# Side-chain edits in a minibinder against a probable thymidylate kinase

The binder covered a mostly helical surface of a probable thymidylate kinase, where leucine, isoleucine and phenylalanine side chains were bordered by charged residues. Structures and outcomes alike came from computational prediction, and none was confirmed by experiment.

Target, possibly a single domain: MKGKFILFEGIDSSGKKTQANLLAERLRKIGKKVEIIRFPTYKKTPLGILVAKYLKGDFGSKEEITPEIGSLFYSLDRHQFQKEIKEKLEAGINVIADRYTASNIFQAAKLEGEKRFEIWEWIKDIDRRLPQPDATIVLNVPTKISKKLSLEKEQKNVLMRKGEIDIHEADENYQEKVRRTYLDIAEKENWIVINCCKEKEEEFEFITPEKIHDKIFEELKGLDIF

Starting binder, 91 residues: DDDDDDDDDDKFKKKLKDLFKGDGGSPFDHKLKKKKKKKDGDDDGKYSSVDKILDVLDFLAEFLPNNPDVIDDEDVVKEKIEALKEVLKQQ

In silico complex, binder last:
């Protein structure tokens, strides 16, 4: 049986890595083969370096770079793995992606209203030959919470060597545009949306990673994917 | 100090560094000088963001066909590269 291709998406610091790991662990415990891939590949591959330079601002500000150009750079990075992903799926290996083609929503979010959907269709066309996910899971985290998690990450500094801060991550207003665009496109594309926080009296309480994972697995079972 | 041709990642990294050095001896500096002469002295002084992007797109248009193991089915990507180059040149 062909492997399943599952995609985790969301704004920065929304828990994608944690949820990818939890799903992989669970699938392995029930006897399934699973591999995790993460995008962008950054310094690990030739075309991932191009994305790294874009995010550092080496090509200019976010306003100087059109969504089409940004999307192309990310698409090139992903195309490096087209054959590898196809072969794993055909071999019955499940693939979990921490970001993939849906991360081009960051580029669509640079526009407003209906123009976001128009550019999204253009972006999908670049990626039309890439393996398509069996499910896309959007982790919905309020930007206030993701900002707090991002600051805790910076305090530890272990991760800063790759990341000099990218040109988008520090902008809370942009992250909110991205979050809204993920939700709007998820509705159009009929993707799974997981609310990762509970709103309580104008505050947000983060749901535990394990409870979020249980919700994710139930959605995937409900779609007969696992 | 390693000049080994077996490391394609190092070659790509070097090419990108050269594109953004901004020194007077690069092919891109020569391109800018020709552009300045054609525009009758219109000179922003430096290698613009659009010029940097066009140079990367030109490099990719040559690199991808010559390195088919990097991207298997580059026809769609190549089509988009050429379309974007055309749009950027009209700015």
């Amino acid at each position: 049986m062909k492997g399943k291709f599952i995609l985790f998406e969301g704004i920065d610091s929304s828990g994608k890595k944690t949820q990818a790991n939890l799903l992989a662990e669970r699938l392995r415990k029930i006897g399934k083969k699973v591999e995790i891939i993460r995008f962008p590949t950054y310094k690990k591959t030739p075309l991932g370096i191009l994305v790294a330079k874009y995010l550092k601002g080496d090509f200019g500000s976010k306003e100087e770079i059109t969504p089409e150009i940004g999307s192309l750079f990310y698409s090139l990075d992903r195309h490096q793995f087209q054959k590898e992903i196809k072969e794993k799926l055909e071999a019955g290996i499940n693939v979990i992606a921490d970001r993939y083609t849906a991360s081009n929503i960051f580029q669509a979010a640079k526009l407003e209203g209906e123009k976001r959907f128009e550019i999204w269709e253009w972006i999908k066309d670049i990626d039309r030959r890439l393996p398509q996910p069996d499910a896309t899971i959007v982790l919905n985290v309020p930007t206030k919470i993701s900002k707090k998690l991002s600051l805790e990450k910076e305090q530890k500094n272990v991760l800063m060597r790759k990341g000099e801060i990218d040109i988008h991550e520090a902008d809370e207003n942009y992250q909110e545009k991205v979050r809204r665009t993920y939700l709007d496109i998820a509705e159009k594309e009929n993707w799974i949306v997981i609310n990762c926080c509970k709103e309580k009296e104008e505050e947000f309480e983060f749901i535990t990673p394990e409870k979020i994972h249980d919700k994710i697995f139930e959605e995937l079972k409900g779609l007969d994917i696992f | 100090d390693d000049d080994d041709d077996d490391d394609d990642d190092d070659k790509f990294k070097k090419k990108l560094k050269d594109l953004f050095k901004g020194d007077g001896g690069s092919p891109f500096d020569h391109k800018l000088k020709k552009k300045k002469k054609k525009k009758d002295g219109d000179d922003d002084g430096k290698y613009s963001s659009v010029d940097k992007i066009l140079d990367v797109l030109d490099f990719l248009a040559e690199f991808l066909p010559n390195n088919p193991d990097v991207i298997d089915d580059e026809d769609v990507v190549k089509e988009k590269i050429e379309a974007l180059k055309e749009v950027l040149k009209q700015q």

Initially, binder helix 2 touched target I49, while helix 4 lay against L50, F59, I65, I69 and L76. The following loop and helix 5 reached target L47, L72, H79 and the region from W122 to R129. All edits were made in the binder, and each design was compared with the template, the best design up to that point.

## V to F at position 76

Changing V to F at position 76, in helix 5, was predicted to be beneficial. The valine had packed against target I126 and R128, whereas the phenylalanine lay against target L76 and H79. The binder shifted and its D73 gained a hydrogen bond to target Q82, although some helix 5 packing was lost. The larger ring may have bridged to surface that valine could not reach. This design became the template.

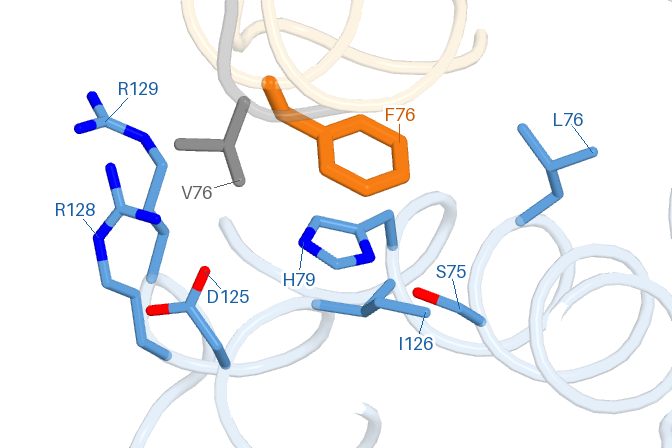
V to F at position 76 near target L76, H79, I126 and R128, with the old side chain gray, the new one orange and target residues blue. Each close-up shows one of several predicted models, with close polar atoms joined by dashes; the text counts only contacts that most of the models share.

## F to L at position 28 and I to V at position 53

Predicted binding improved with F to L at position 28 and I to V at position 53. In helix 3, F28 had lacked a stable contact, and the leucine only grazed target L50. In helix 4, the shorter valine kept target F59 and I69 but lost I65. Binder F20 also gained packing against target I49. Smaller hydrophobic residues may have seated the binder better, though neither edit was tested alone. Both were carried forward.

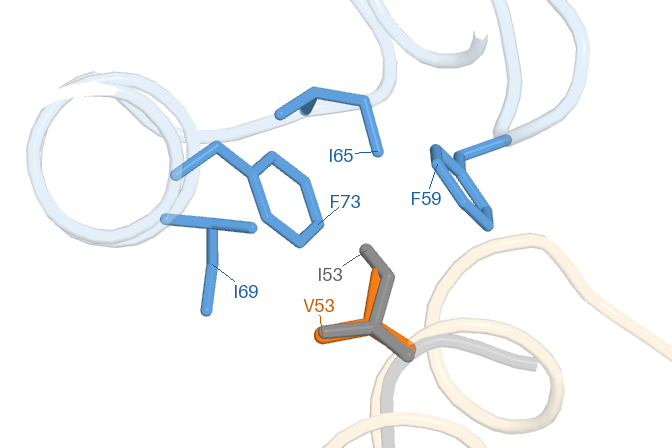
I to V at position 53, with target F59, I65, I69 and F73.

## F to Y at position 63, D to G at position 72 and A to F at position 83

The design combining F to Y at position 63, D to G at position 72 and A to F at position 83 scored below the template. Neither ring at position 63 held a contact, the glycine lost the aspartate's slight contact with target Q82 and K83, and F83 merely brushed target W122. The binder moved, and its F20 left target I49 and L50. That loss of hydrophobic packing may explain the result, and the edits were discarded.

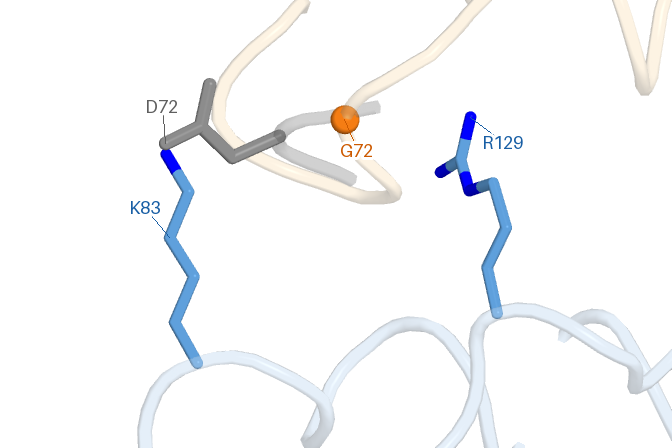
D to G at position 72, with target K83 and R129.

## V to T at position 77

The edit V to T at position 77 was predicted to be strongly deleterious, and no reliable complex was modelled. Binder V77 had no persistent target contact in this template, so contacts did not explain the result. Replacing a methyl group with a hydroxyl may have disturbed the packing of helix 5. Valine was retained.

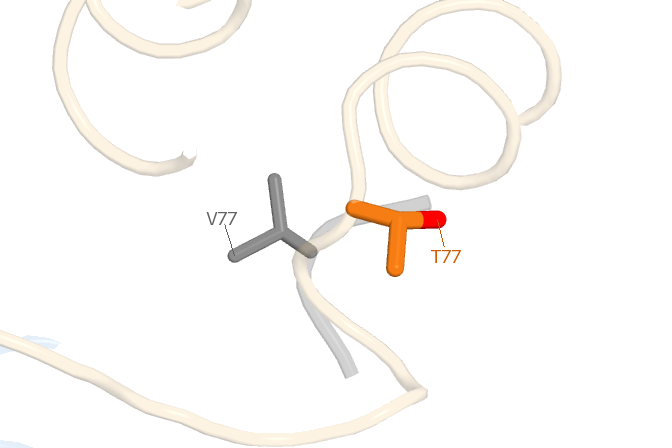
V to T at position 77, with no target residue close enough to be drawn.

## D to N at position 29, L to R at position 64 and E to P at position 79

Together, D to N at position 29, L to R at position 64 and E to P at position 79 greatly reduced predicted binding and left the binder's placement uncertain. Binder D29 had made no lasting contact, L64 had lightly touched target L47 and L76, and E79 had formed a salt bridge with target R128. A charge beside two leucines and a proline within helix 5 were both plausible causes. None of the edits was kept.

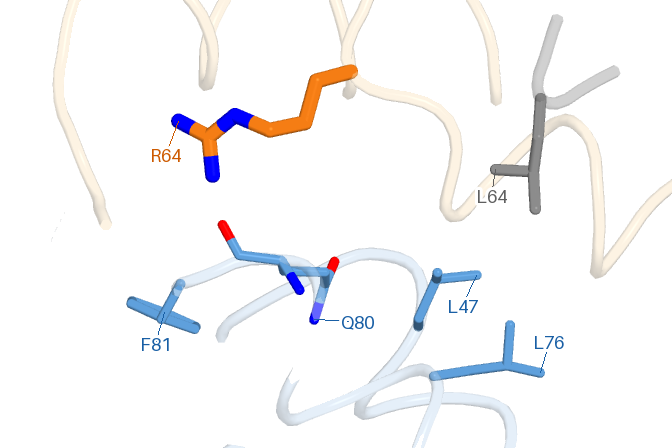
L to R at position 64, laid onto the template's pose, with target L47, L76, Q80 and F81.

## V to A at position 70 and D to G at position 72

Two loop edits, V to A at position 70 and D to G at position 72, were predicted to be deleterious. The valine had packed against target L47, but the alanine only skimmed Q80, and position 72 remained marginal. As the binder shifted, its I71 lost target L47 and L76 while gaining a backbone hydrogen bond to Q82. The trimmed loop apparently covered the leucines less well, and the template was unchanged.

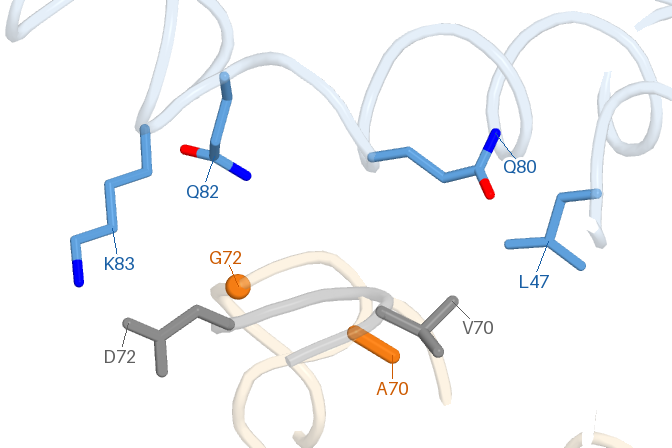
V to A at position 70 and D to G at position 72, with target L47, Q80, Q82 and K83.

## D to L at position 29, V to F at position 56 and K to R at position 80

With D to L at position 29, V to F at position 56 and K to R at position 80, the design scored far below the template and had no dependable pose. Binder V56 had packed against target L50 and F59, where a ring may have been too bulky. Binder K80 had paired with target D125 close to the like-charged R128, while D29 had no regular partner. The effects could not be separated, and all three edits were dropped.

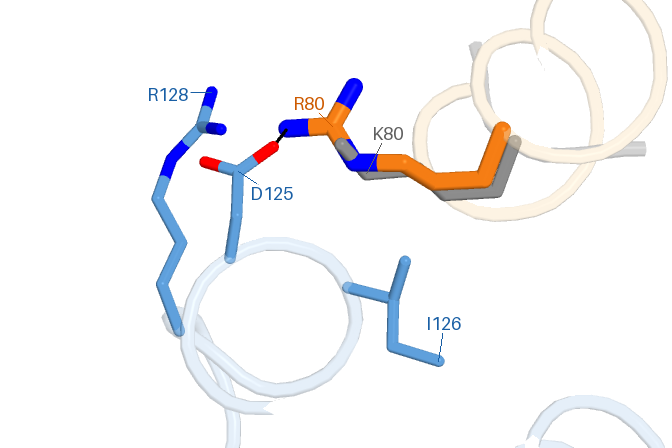
K to R at position 80, with target D125, I126 and R128.

## S to V at position 49, L to V at position 60 and I to V at position 71

Predicted binding was improved by S to V at position 49, L to V at position 60 and I to V at position 71. Position 49 exchanged hydrogen bonds to target E64 and the F59 backbone for packing against E64. Position 60 switched from target L50 to L76, and position 71 kept H79 and Q80 while releasing L47 and L76. Elsewhere, binder K17 gained target I49 and binder L28 reached target K53. The compact valines may jointly have allowed a closer fit, and all entered the template.

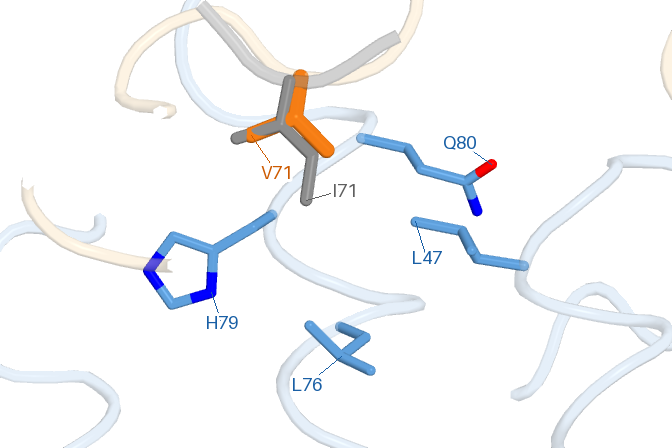
I to V at position 71, with target L47, L76, H79 and Q80.

## F to L at position 20, D to E at position 73 and L to M at position 84

A large predicted loss followed F to L at position 20, D to E at position 73 and L to M at position 84, with no trustworthy binding mode. Binder F20 had covered target P46, L47 and I49, D73 had formed a salt bridge with target R129, and L84 had packed against target E68, I69 and L72. Although conservative, the edits altered three separate contact sites, any of which may have depended on side-chain shape. They were not adopted.

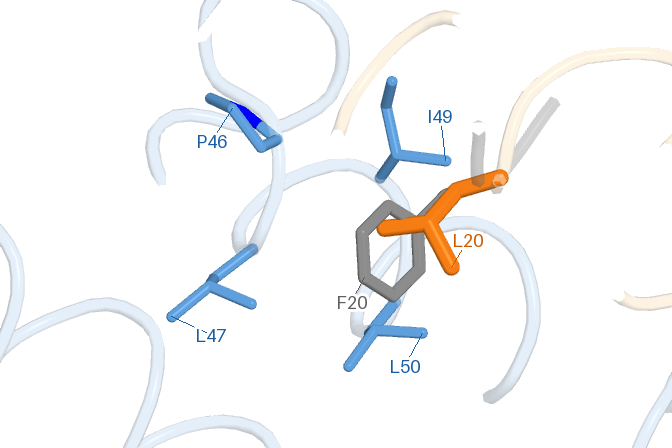
F to L at position 20, with target P46, L47, I49 and L50.

## G to F at position 24

Replacing G with F at position 24, in helix 3, was predicted to be beneficial. The glycine had held no contact, whereas the ring packed against target P46, L47, I49 and L50, probably shielding this hydrophobic patch from water. The binder repositioned: its K17 lost target K43, T45 and P46, but its F12 gained target E35 and I36, and its D10 bonded to the target R38 backbone. This design became the template.

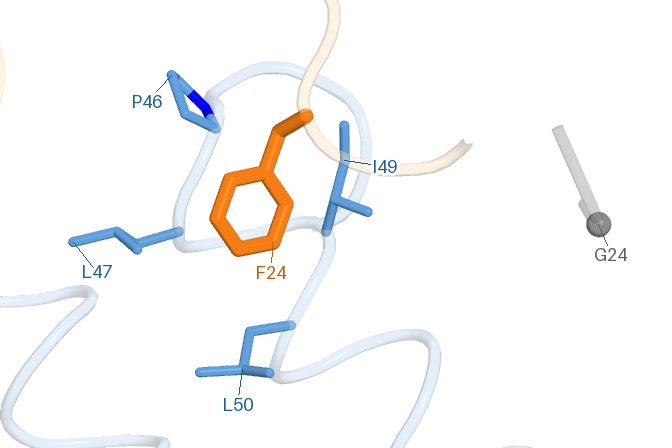
G to F at position 24, with the old binder laid onto the new pose beside target P46, L47, I49 and L50.

## G to D at position 41 and F to Y at position 63

Predicted binding was reduced by G to D at position 41 and F to Y at position 63. Position 41 stayed off the interface, and the tyrosine barely reached target P46, against which the phenylalanine had packed. The pose changed, and binder F12 lost target I85 and V95. The added hydroxyl may have suited this nonpolar contact poorly, but its effect was not isolated. Both edits were set aside.

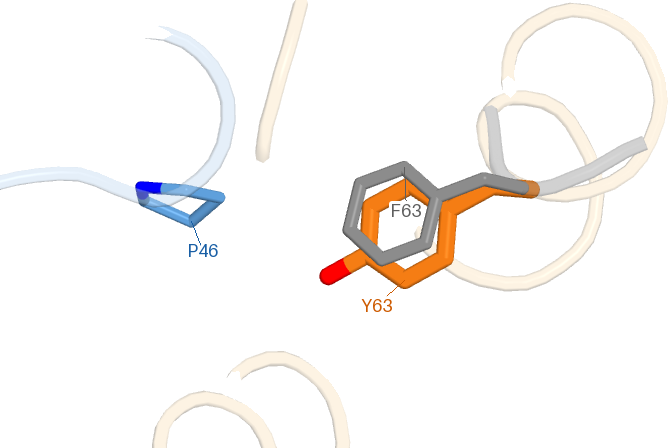
F to Y at position 63, with target P46.

## L to M at position 16, D to E at position 72 and L to I at position 88

The combination of L to M at position 16, D to E at position 72 and L to I at position 88 was predicted to be neutral. The methionine kept target T45, Q80 and F81 and added P46. The glutamate still packed against target K83 but lost the hydrogen bond to its backbone, and position 88 kept target I69. These small changes may have offset one another, and the template stood.

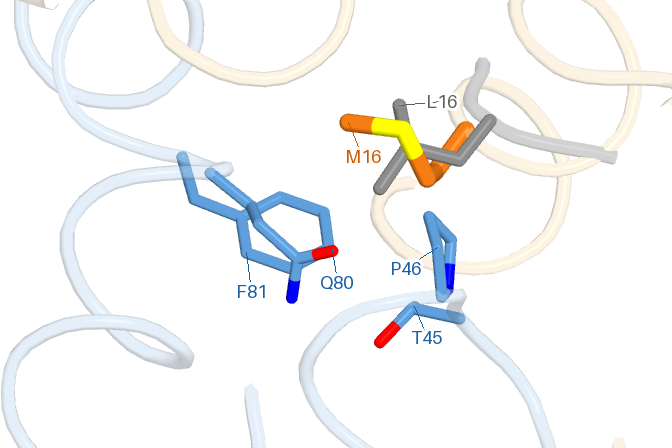
L to M at position 16, with target T45, P46, Q80 and F81.

## D to G at position 43

Predicted binding was essentially unchanged by D to G at position 43. Neither residue in this loop engaged the target, consistent with the lack of effect. The acidic N-terminal segment rearranged, with binder D9 replacing D10 at the target R38 backbone. The edit was not kept.

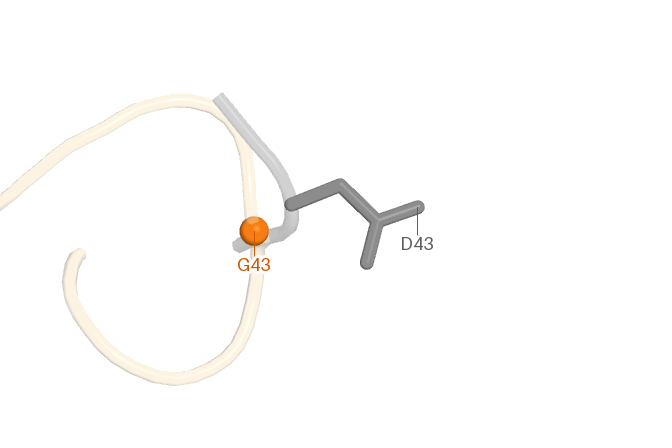
D to G at position 43, with no target residue near enough to be shown.

## V to T at position 77 in the updated template

In this template, V to T at position 77 scored far lower and gave no credible pose. Binder V77 now packed against target H79. Because the same edit had also been deleterious without that contact, a role for valine in supporting the binder's own structure seemed the likelier explanation. Valine remained.

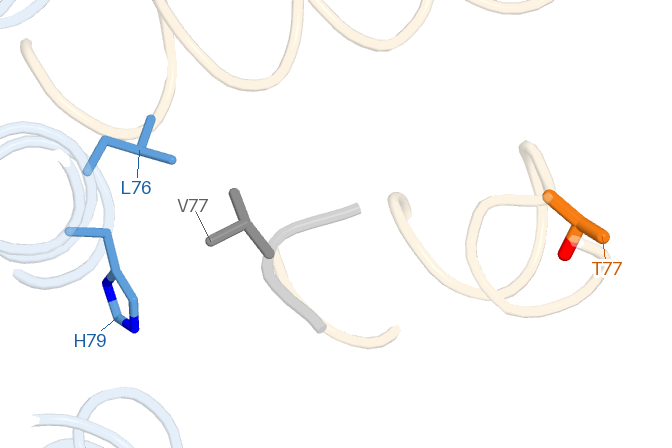
V to T at position 77, laid onto the template's pose, with target L76 and H79.

## K to R at position 52

The design with K to R at position 52 scored about level with the template. Both side chains packed against target F59 from helix 4, and the hydrogen bond moved from the backbone of target D58 to that of F59. Either long, basic residue apparently served, and lysine was retained.

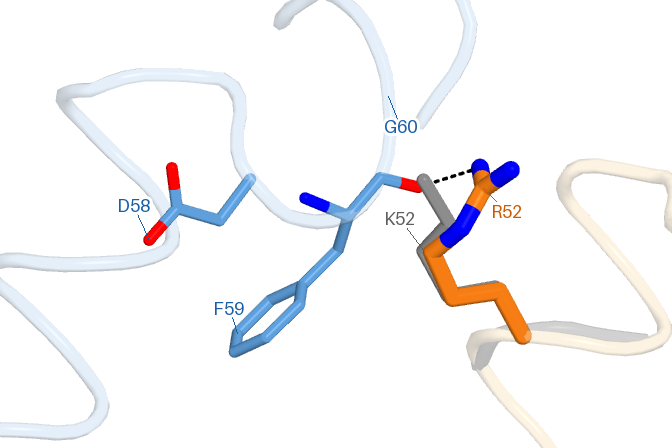
K to R at position 52, with target D58, F59 and G60.

## L to M at position 16

On its own, L to M at position 16 was predicted to be neutral. This helix 2 residue kept target T45 and F81 and traded Q80 for T41 and K44. The site seemed to accept either hydrophobic side chain, and the template kept leucine.

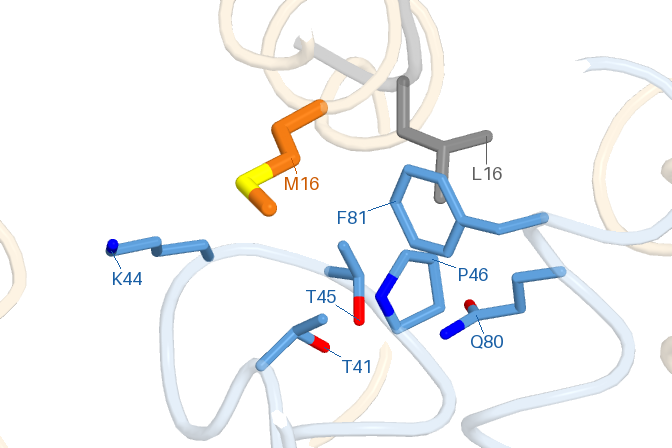
L to M at position 16, with target T41, K44, T45, P46, Q80 and F81.

## F to Y at position 63, D to G at position 72 and A to F at position 83 in the updated template

Applied here, F to Y at position 63, D to G at position 72 and A to F at position 83 sharply reduced predicted binding, and the complex could not be modelled with confidence. Binder A83 still lacked a contact, but F63 now packed against target P46 and D72 bonded to the target K83 backbone. With more contacts at stake, the same edits may have cost more than before. They were discarded.

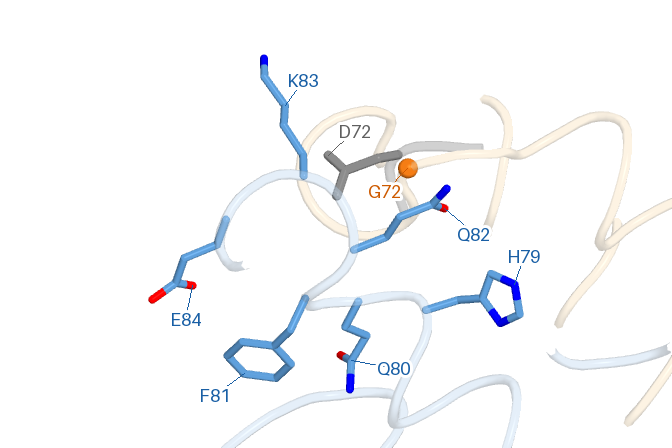
D to G at position 72, with target H79, Q80, F81, Q82, K83 and E84.

## The final design

The best design was the template established by G to F at position 24. It also carried L28, V49, V53, V60, V71 and F76, scored far above the starting binder, and had a confidently predicted interface.

Final binder: DDDDDDDDDDKFKKKLKDLFKGDFGSPLDHKLKKKKKKKDGDDDGKYSVVDKVLDVLDFVAEFLPNNPDVVDDEDFVKEKIEALKEVLKQQ

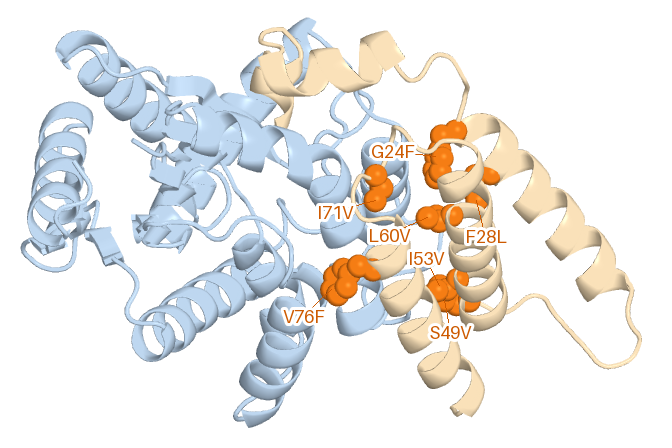
The whole final complex, with the target pale blue, the binder pale orange and side chains that differ from the start as orange spheres.

## What the predictions favored

The predictions favored aromatic residues at two binder positions, each supported by a single edit: F24 on the target P46, L47, I49 and L50 patch, and F76, which finally lay against target I126, R128 and R129. Binder F12, never edited, packed broadly against target I36, I37, F81, I85 and V95. Between these sites, compact aliphatic residues were favored in combination: binder L28 and V53 near target F59 and I69, V49 against E64, and V71 against H79 and Q80. At the edges, binder D29, D73 and K80 formed salt bridges with target K53, R129 and D125, respectively. Binder position 16 accepted leucine or methionine, and position 52 lysine or arginine.

The clearest edit to avoid was threonine in place of binder V77. Glycine at position 72 and tyrosine at position 63 appeared only in lower-scoring designs, though never alone. Similar combined evidence argued against shrinking binder F20 or V70, enlarging V56, placing a charge at position 64 or putting proline into helix 5.